# Fitting a nanobody to a BrnT family toxin

A tyrosine, offering both an aromatic face and a hydroxyl group, sat on a helix of the target, a bacterial BrnT family toxin. That helix and the neighboring strands and loops formed the site for a nanobody binder. All structures and outcomes described here were predicted by computer, and none was tested experimentally.

Target sequence: MKFEWDENKAQSNLEKHKISFELAKELFKEPTVLSFQDNRFEYGEIREVAIGELYGVCLYVVFTLRGNIIRIISARKASVKERKAYYEYFKRTANRNSEENEGRGN

Starting binder sequence: QLQLQESGPGLVKPSETLSLTCTVSGGSVVSIFYHLGWIRQPPGKGLEWIGDIYNGRIPLYNPSLENRVTISVDTSKNQFSLKLSSVTAADTAVYYCARLRLTIGLERIIDVRGQGTLVTVSS

A model of the two together, with the target as the first chain:
Amino acid sequence: MKFEWDENKAQSNLEKHKISFELAKELFKEPTVLSFQDNRFEYGEIREVAIGELYGVCLYVVFTLRGNIIRIISARKASVKERKAYYEYFKRTANRNSEENEGRGN
Amino acid sequence: QLQLQESGPGLVKPSETLSLTCTVSGGSVVSIFYHLGWIRQPPGKGLEWIGDIYNGRIPLYNPSLENRVTISVDTSKNQFSLKLSSVTAADTAVYYCARLRLTIGLERIIDVRGQGTLVTVSS
Repeated sequence: MKFEWDENKAQSNLEKHKISFELAKELFKEPTVLSFQDNRFEYGEIREVAIGELYGVCLYVVFTLRGNIIRIISARKASVKERKAYYEYFKRTANRNSEENEGRGN
Repeated sequence: QLQLQESGPGLVKPSETLSLTCTVSGGSVVSIFYHLGWIRQPPGKGLEWIGDIYNGRIPLYNPSLENRVTISVDTSKNQFSLKLSSVTAADTAVYYCARLRLTIGLERIIDVRGQGTLVTVSS
């Protein structure tokens, strides 16, 4: 995976949200990251959201795909509602697969 | 881009297992950016989501089918498959493999779809 971002946005994001884009790019390597298409507004590009847990913190990362490059737009902690939705998704999956996935690290 | 092609038997006997394979070209069966899965359309009815798999690892199934359905991935062949056990005439439908995107509202959008294959459950 290749990443890009605007350095000025990265700095303002770090000041506002205390999350670096370097940390945000690590989320994309987590096996439990979920991505969603953001269809709430018309953008010039399709915007997407990645949600996942890293170092005990649930992150919410806005990005776009430019070919095979991930452009990070913003990164913050997930809200309580977003974090609960993320864990509910995996609660359902984990219950279904827990016995079959033992020893595989799923 | 990404293209999807269904393969498998068109006729399955009642109580047996329906088994289909989807071959993926122009993209990977393993991706954090989409789900790969199966939908079906019984004669004269709307589309029904069967299930999908995310990142080659995380299956999700329609609750009405989940005790009879398994979706799996073969990364070496860039394929994913459907097994639906204990079929009856009610499982007769056109089956499609599909690339699906989740919205933030957790709705599934069909992004790419195969041409479909009719599977008839009959003696």

Residues are numbered sequentially along each chain, without an antibody numbering scheme. The binder's recognition loops are called CDR1, CDR2 and CDR3. Each trial modified the best design so far, the incumbent, and was compared with it.

## CDR1 and CDR2 across the strands and helix

Trial 1 changed histidine 35 to phenylalanine in CDR1, where the histidine only grazed the target's Tyr89. Against the incumbent, it was predicted to lose on binding. The new ring lay against target Leu34 and Tyr89, so added contact was not enough. Perhaps this position suited a smaller, polar ring.

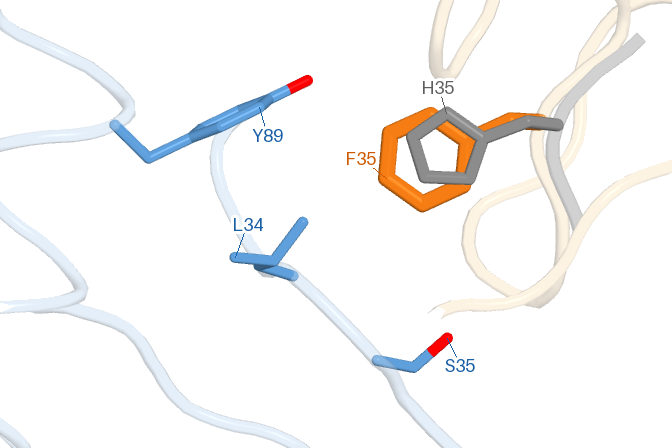
Histidine 35 to phenylalanine, with the old side chain gray, the new one orange, and target Leu34, Ser35 and Tyr89 blue. Throughout, dashed lines are the polar contacts of just the one model drawn; a bond that most other predictions lack is treated as absent in the text.

Trial 2 changed arginine 57 to threonine, replacing a CDR2 side chain that rested on target Pro31. The predicted effect was about neutral, and the incumbent stayed. Threonine made no lasting contact, while CDR3 gained some, including a hydrogen bond from Arg108 to target Tyr89. The proline contact appeared dispensable.

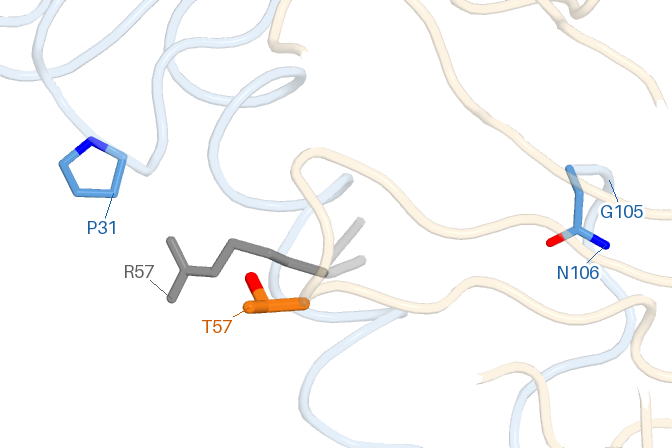
Arginine 57 to threonine, with target Pro31, Gly105 and Asn106.

Trial 3 combined isoleucine 32 to serine with isoleucine 58 to asparagine. In CDR1, Ile32 touched target Met1, Phe28 and Val33, and its backbone hydrogen-bonded to Ser35. In CDR2, Ile58 met target Tyr89, Phe90 and Thr93. The predicted interface was far worse than the incumbent's, with no reliable placement of the binder. Putting small polar groups against hydrophobic patches probably hurt, though neither substitution was tested alone.

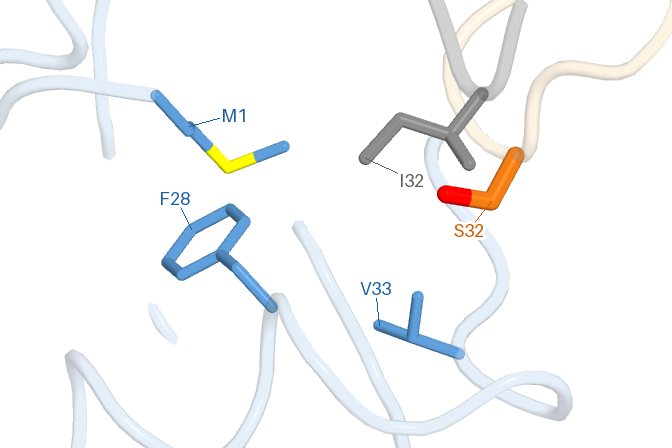
Isoleucine 32 to serine, with target Met1, Phe28 and Val33.

Trial 4 paired histidine 35 to tryptophan with isoleucine 109 to lysine in CDR3. The old residues brushed target Tyr89 and Gln37, respectively. All told, the variant was predicted to bind more weakly. Tryptophan hydrogen-bonded to Tyr89, but lysine found no steady partner, and the binder shifted, losing contacts with target Phe90 and Asn39. The bulky ring may have displaced it, although the lysine could also have contributed.

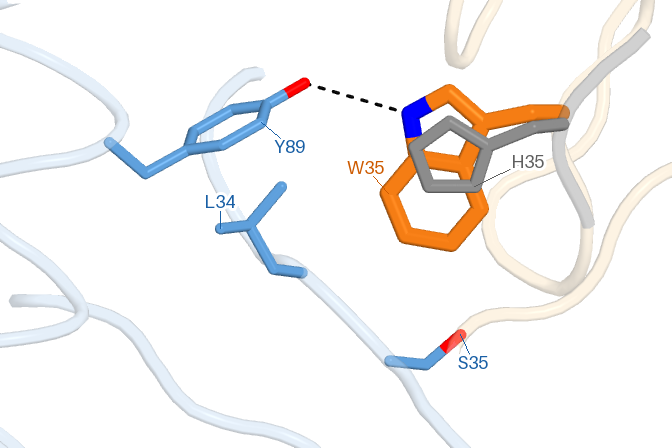
Histidine 35 to tryptophan, with target Leu34, Ser35 and Tyr89.

## CDR3 along the target strand, and the CDR2 rim

Trial 5 changed threonine 103 to phenylalanine, at a CDR3 position lying against target Asn39. This form was expected to grip about as tightly as the incumbent and was not kept. The ring retained Asn39 and reached target Gln37, while other binder residues gained contacts with the helix. These additions did not explain the tie.

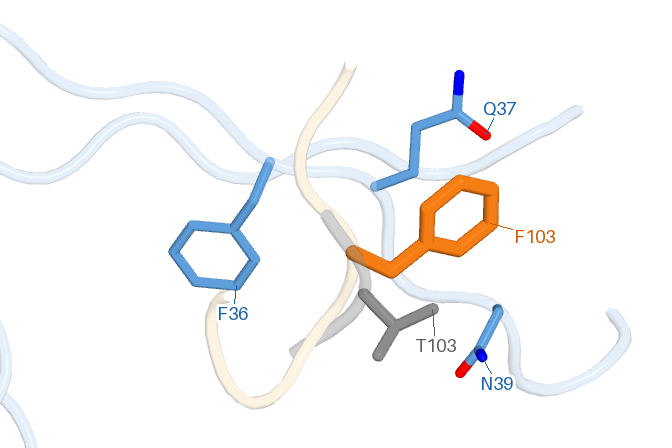
Threonine 103 to phenylalanine, with target Phe36, Gln37 and Asn39.

Trial 6 combined leucine 60 to isoleucine in CDR2 with arginine 101 to proline in CDR3. The leucine leaned on target Tyr89, and the arginine formed a salt bridge with target Glu48. Introducing both gave far looser predicted binding, and no dependable complex emerged. Proline removed the charge and may have distorted the loop, but isoleucine's different branching could also have mattered.

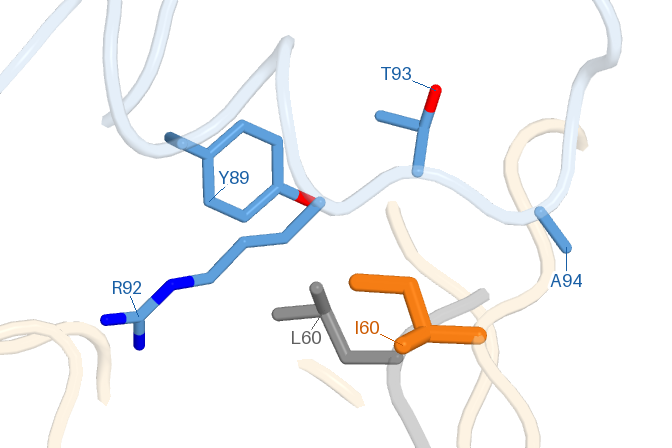
Leucine 60 to isoleucine, with target Tyr89, Arg92, Thr93 and Ala94.

Trial 7 changed leucine 102 to phenylalanine. This CDR3 leucine sat against target Phe36 and shared a backbone hydrogen bond with target Gln37. The substitution lost to the incumbent on predicted binding. Phenylalanine gave up both interactions for target Tyr89, and the binder moved, shedding contacts with target Val33, Ile70 and Phe90. Accommodating the larger ring may have cost packing elsewhere.

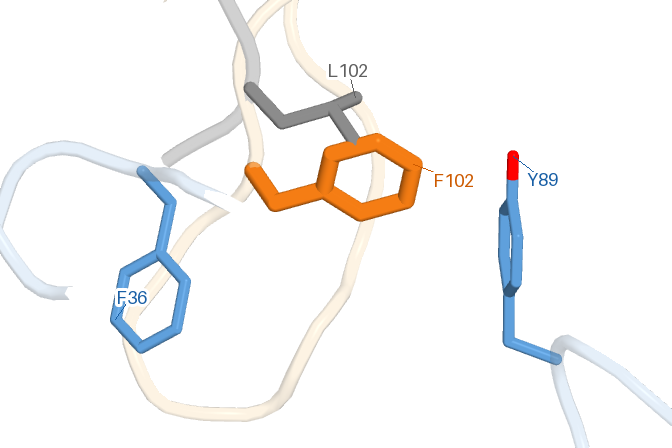
Leucine 102 to phenylalanine, with target Phe36 and Tyr89.

Trial 8 changed arginine 57 to leucine and proline 59 to serine, both in CDR2. The arginine contacted target Pro31, while the proline skimmed target Thr93. The pair had essentially no computed effect and was set aside. Each new residue only brushed its predecessor's partner, suggesting that these positions bore little load.

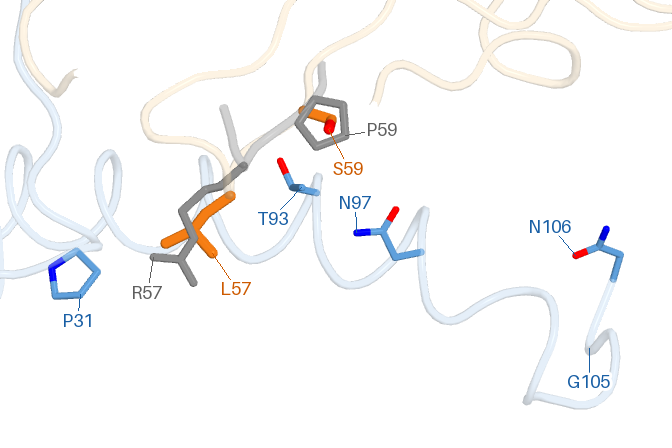
Arginine 57 to leucine and proline 59 to serine, with target Pro31, Thr93 and Asn97.

Trial 9 changed leucine 106 to alanine, trimming a CDR3 side chain that touched target Phe36. The modelled interface was about equal to that of the incumbent, which remained. Alanine instead met the target's terminal residue, Asn106. The leucine's contact with Phe36 apparently mattered little in this arrangement.

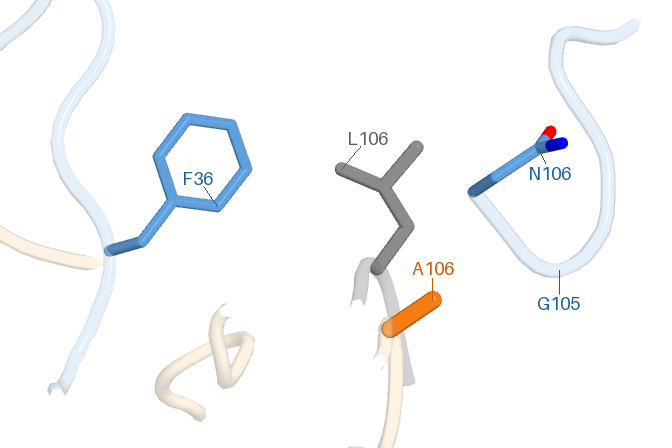
Leucine 106 to alanine, with target Phe36, Gly105 and Asn106.

Trial 10 combined asparagine 55 to methionine in CDR2 with leucine 102 to methionine. The asparagine grazed target Pro31, and the leucine engaged target Phe36 and Gln37. Overall, this variant was expected to bind more weakly. Binder Met102 preserved both interactions, whereas Met55 had no stable contact. That small difference did not clearly explain the loss, and either substitution could have caused it.

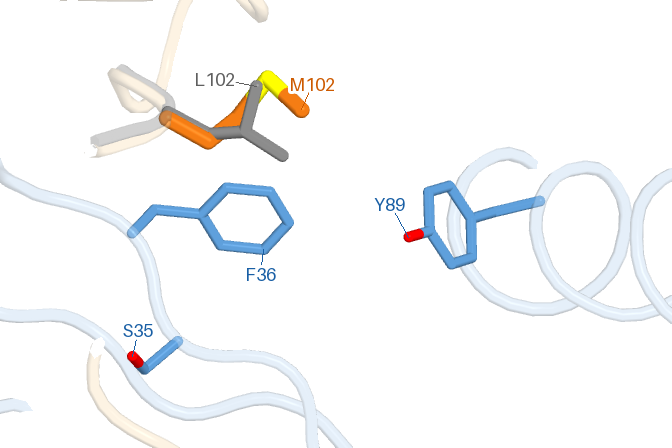
Leucine 102 to methionine, with target Ser35, Phe36 and Tyr89.

Trial 11 changed leucine 102 to proline, again at the contact with target Phe36 and Gln37. The proline form was predicted to hold about as tightly and was not adopted. The binder shifted, bringing proline onto target Tyr89 and breaking the salt bridge to Glu48, among other losses. New contacts with target Thr32, Arg40 and Ala85 may have compensated. A tie could thus conceal a substantially different interface.

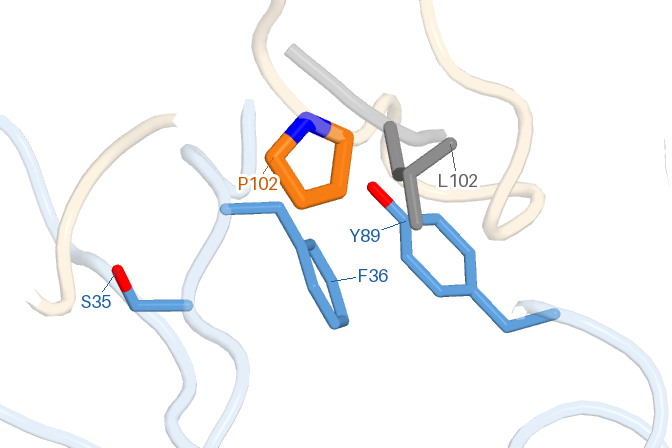
Leucine 102 to proline, with the old binder laid onto the new pose beside target Ser35, Phe36 and Tyr89.

Trial 12 changed tyrosine 61 to phenylalanine, removing the hydroxyl from a CDR2 ring that lay against target Arg96. Predicted binding held steady, leaving the incumbent in place. Phenylalanine kept the contact, which suggested that the ring alone sufficed there.

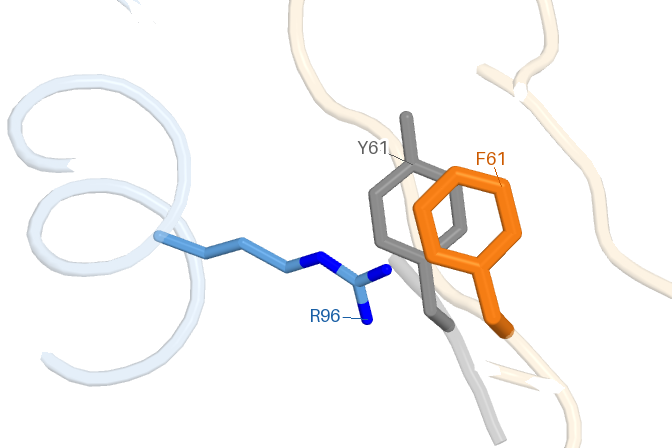
Tyrosine 61 to phenylalanine, with target Arg96.

Trial 13 paired asparagine 55 to aspartate, near target Pro31, with leucine 102 to lysine, at target Phe36 and Gln37. Against the incumbent, the pair was predicted to lose heavily. No trustworthy binding arrangement emerged. Charged groups are costly to withdraw from water without a partner, and either new side chain might have paid that penalty.

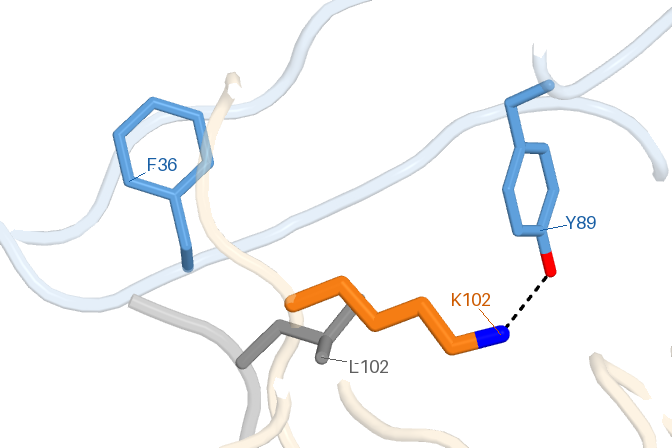
Leucine 102 to lysine, with target Phe36 and Tyr89.

Trial 14 combined proline 59 to threonine with threonine 103 to isoleucine. The proline lightly touched target Thr93, and the old threonine rested on target Asn39. The predicted effect was favorable, and the variant became the incumbent. Both new residues made only glancing contacts, Thr59 with target Ala94 and Arg96, and Ile103 with target Phe36 and Gln37.

The binder also moved. Its Ile58 left target Phe90 and Thr93 for Thr32, while its Ile104 and Leu106 reached target Arg40 and Ala85, respectively. The benefit may have come from this repositioning, but neither substitution could be credited alone.

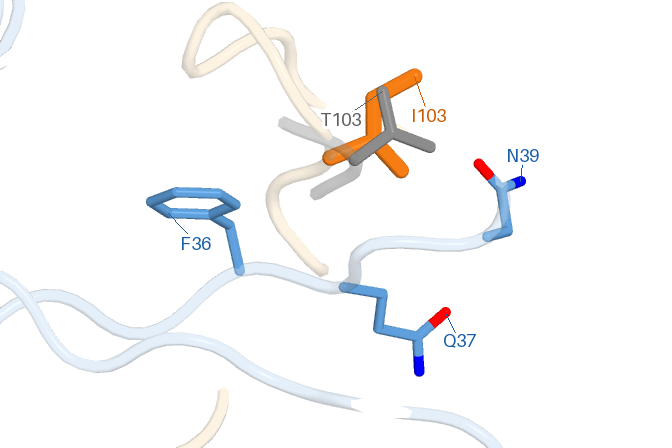
Threonine 103 to isoleucine, with target Phe36, Gln37 and Asn39.

## Between the target's Pro31 loop and its helix

Trial 15 changed asparagine 55 to serine. In the new incumbent, the asparagine hydrogen-bonded to the backbone of target Pro31. The predicted interface was roughly as good as before, so asparagine stayed. The shorter serine merely grazed Pro31, implying that the bond added little, perhaps because water could replace it.

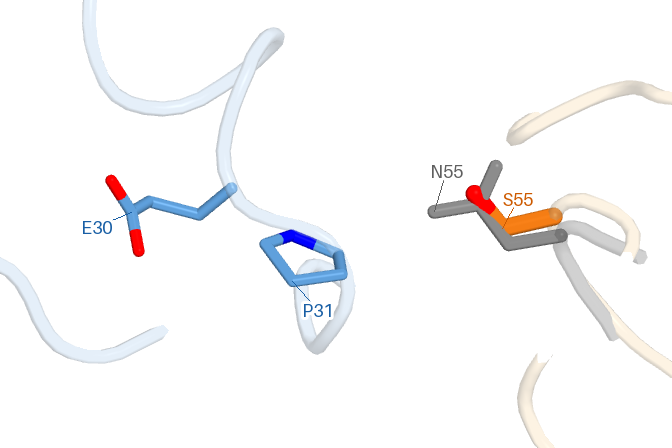
Asparagine 55 to serine, with target Glu30 and Pro31.

Trial 16 changed isoleucine 58 to tyrosine, at a position now resting on target Thr32. All told, the variant was predicted to bind more strongly, and it became the incumbent. Tyrosine hydrogen-bonded to the backbone of target Pro31 and lay against Pro31, Phe90 and Thr93. As the binder resettled, its Tyr54 gained a hydrogen bond to the backbone of target Ser35, although some contacts with target Tyr89 lapsed. A large ring with a polar tip probably suited the gap between loop and helix.

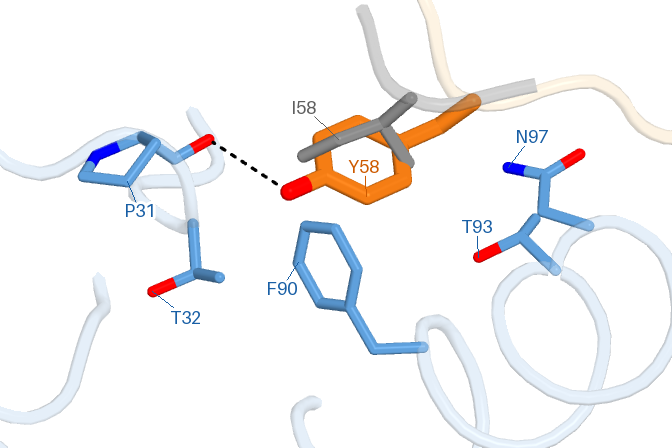
Isoleucine 58 to tyrosine, with target Pro31, Thr32, Phe90 and Thr93.

Trial 17 changed histidine 35 to isoleucine. By then, the histidine both pressed against target Tyr89 and hydrogen-bonded to it. The isoleucine form was expected to grip far less tightly. It scarcely reached Tyr89, and binder Tyr54 and Tyr58 lost their hydrogen bonds to the target backbone at Ser35 and Pro31. Together with the earlier substitutions here, this suggested a need for histidine's combination of compact ring and polarity.

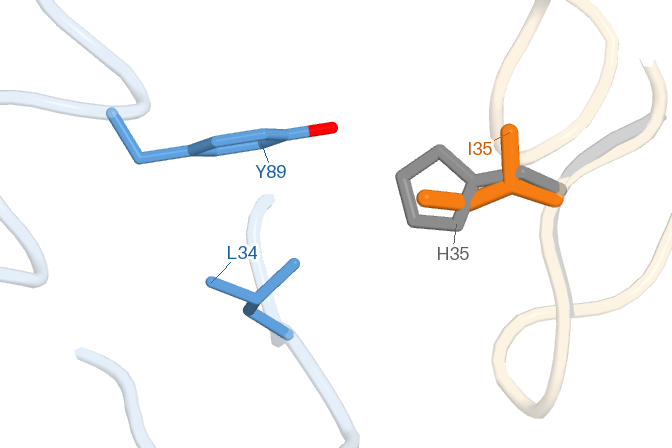
Histidine 35 to isoleucine, with target Leu34 and Tyr89.

## CDR3 at the target's Glu48

Trial 18 changed arginine 101 to lysine. The arginine lay along target Gln37 and formed the salt bridge with Glu48. Introducing lysine gave tighter predicted binding, and it was carried forward. Both interactions survived, while binder Leu106 moved from target Ala85 to Tyr89. The smaller charged group may have fitted more easily, but the contacts did not settle the reason.

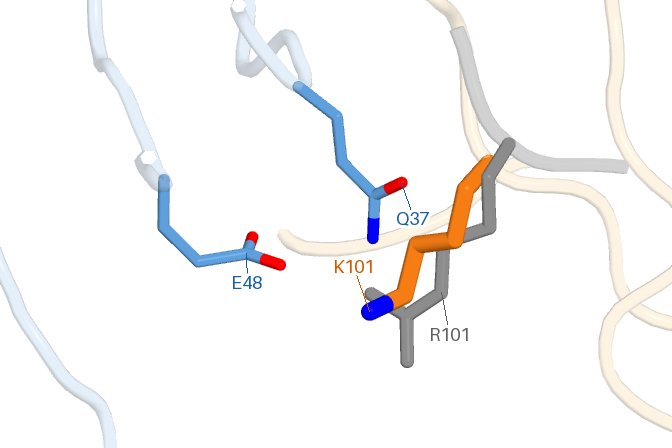
Arginine 101 to lysine, with target Gln37 and Glu48.

Trial 19 changed lysine 101 to leucine, at the same contacts with target Gln37 and Glu48. It was predicted to lose to the incumbent on binding. Leucine only brushed Gln37 and could not form a salt bridge, so the missing positive charge was a likely cause.

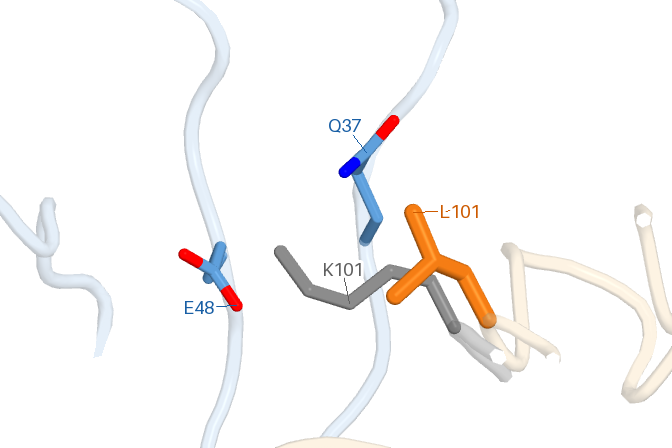
Lysine 101 to leucine, with target Gln37 and Glu48.

## The whole interface

The best design came from trial 18 and was predicted to bind far better than the start, in a confidently modelled complex. It carried isoleucine 58 to tyrosine, proline 59 to threonine, arginine 101 to lysine and threonine 103 to isoleucine.

Final binder sequence: QLQLQESGPGLVKPSETLSLTCTVSGGSVVSIFYHLGWIRQPPGKGLEWIGDIYNGRYTLYNPSLENRVTISVDTSKNQFSLKLSSVTAADTAVYYCARLKLIIGLERIIDVRGQGTLVTVSS

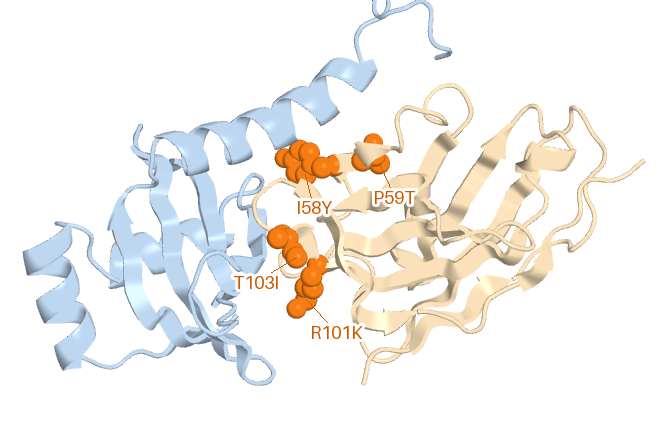
The whole final complex, with the target pale blue, the binder pale orange, and side chains that differ from the start as orange spheres.

The predictions most clearly favored a compact, polar histidine at binder position 35 against target Tyr89, a tyrosine at 58 spanning target Pro31 and Phe90, and a positive charge at 101, preferably lysine, facing target Glu48. Binder Thr59 and Ile103 were favored as a pair.

Around these, the binder's hydrophobic Ile32 and Phe33 covered target Phe28, Val33, Phe63, Leu65 and Ile70. Its Tyr54 hydrogen-bonded to the target backbone, and its Leu102 and Ile104 paired their backbones with that of target Gln37. Of this group, only Leu102 was varied alone. Binder positions 57, 61 and 106 tolerated the substitutions tried, and 55 accepted serine.

The predictions argued against purely hydrophobic replacements at binder position 35, phenylalanine at 102 and leucine at 101. On the less certain evidence of paired substitutions, they also favored avoiding small polar residues at 32 and 58, proline at 101, and methionines or charges at 55 and 102.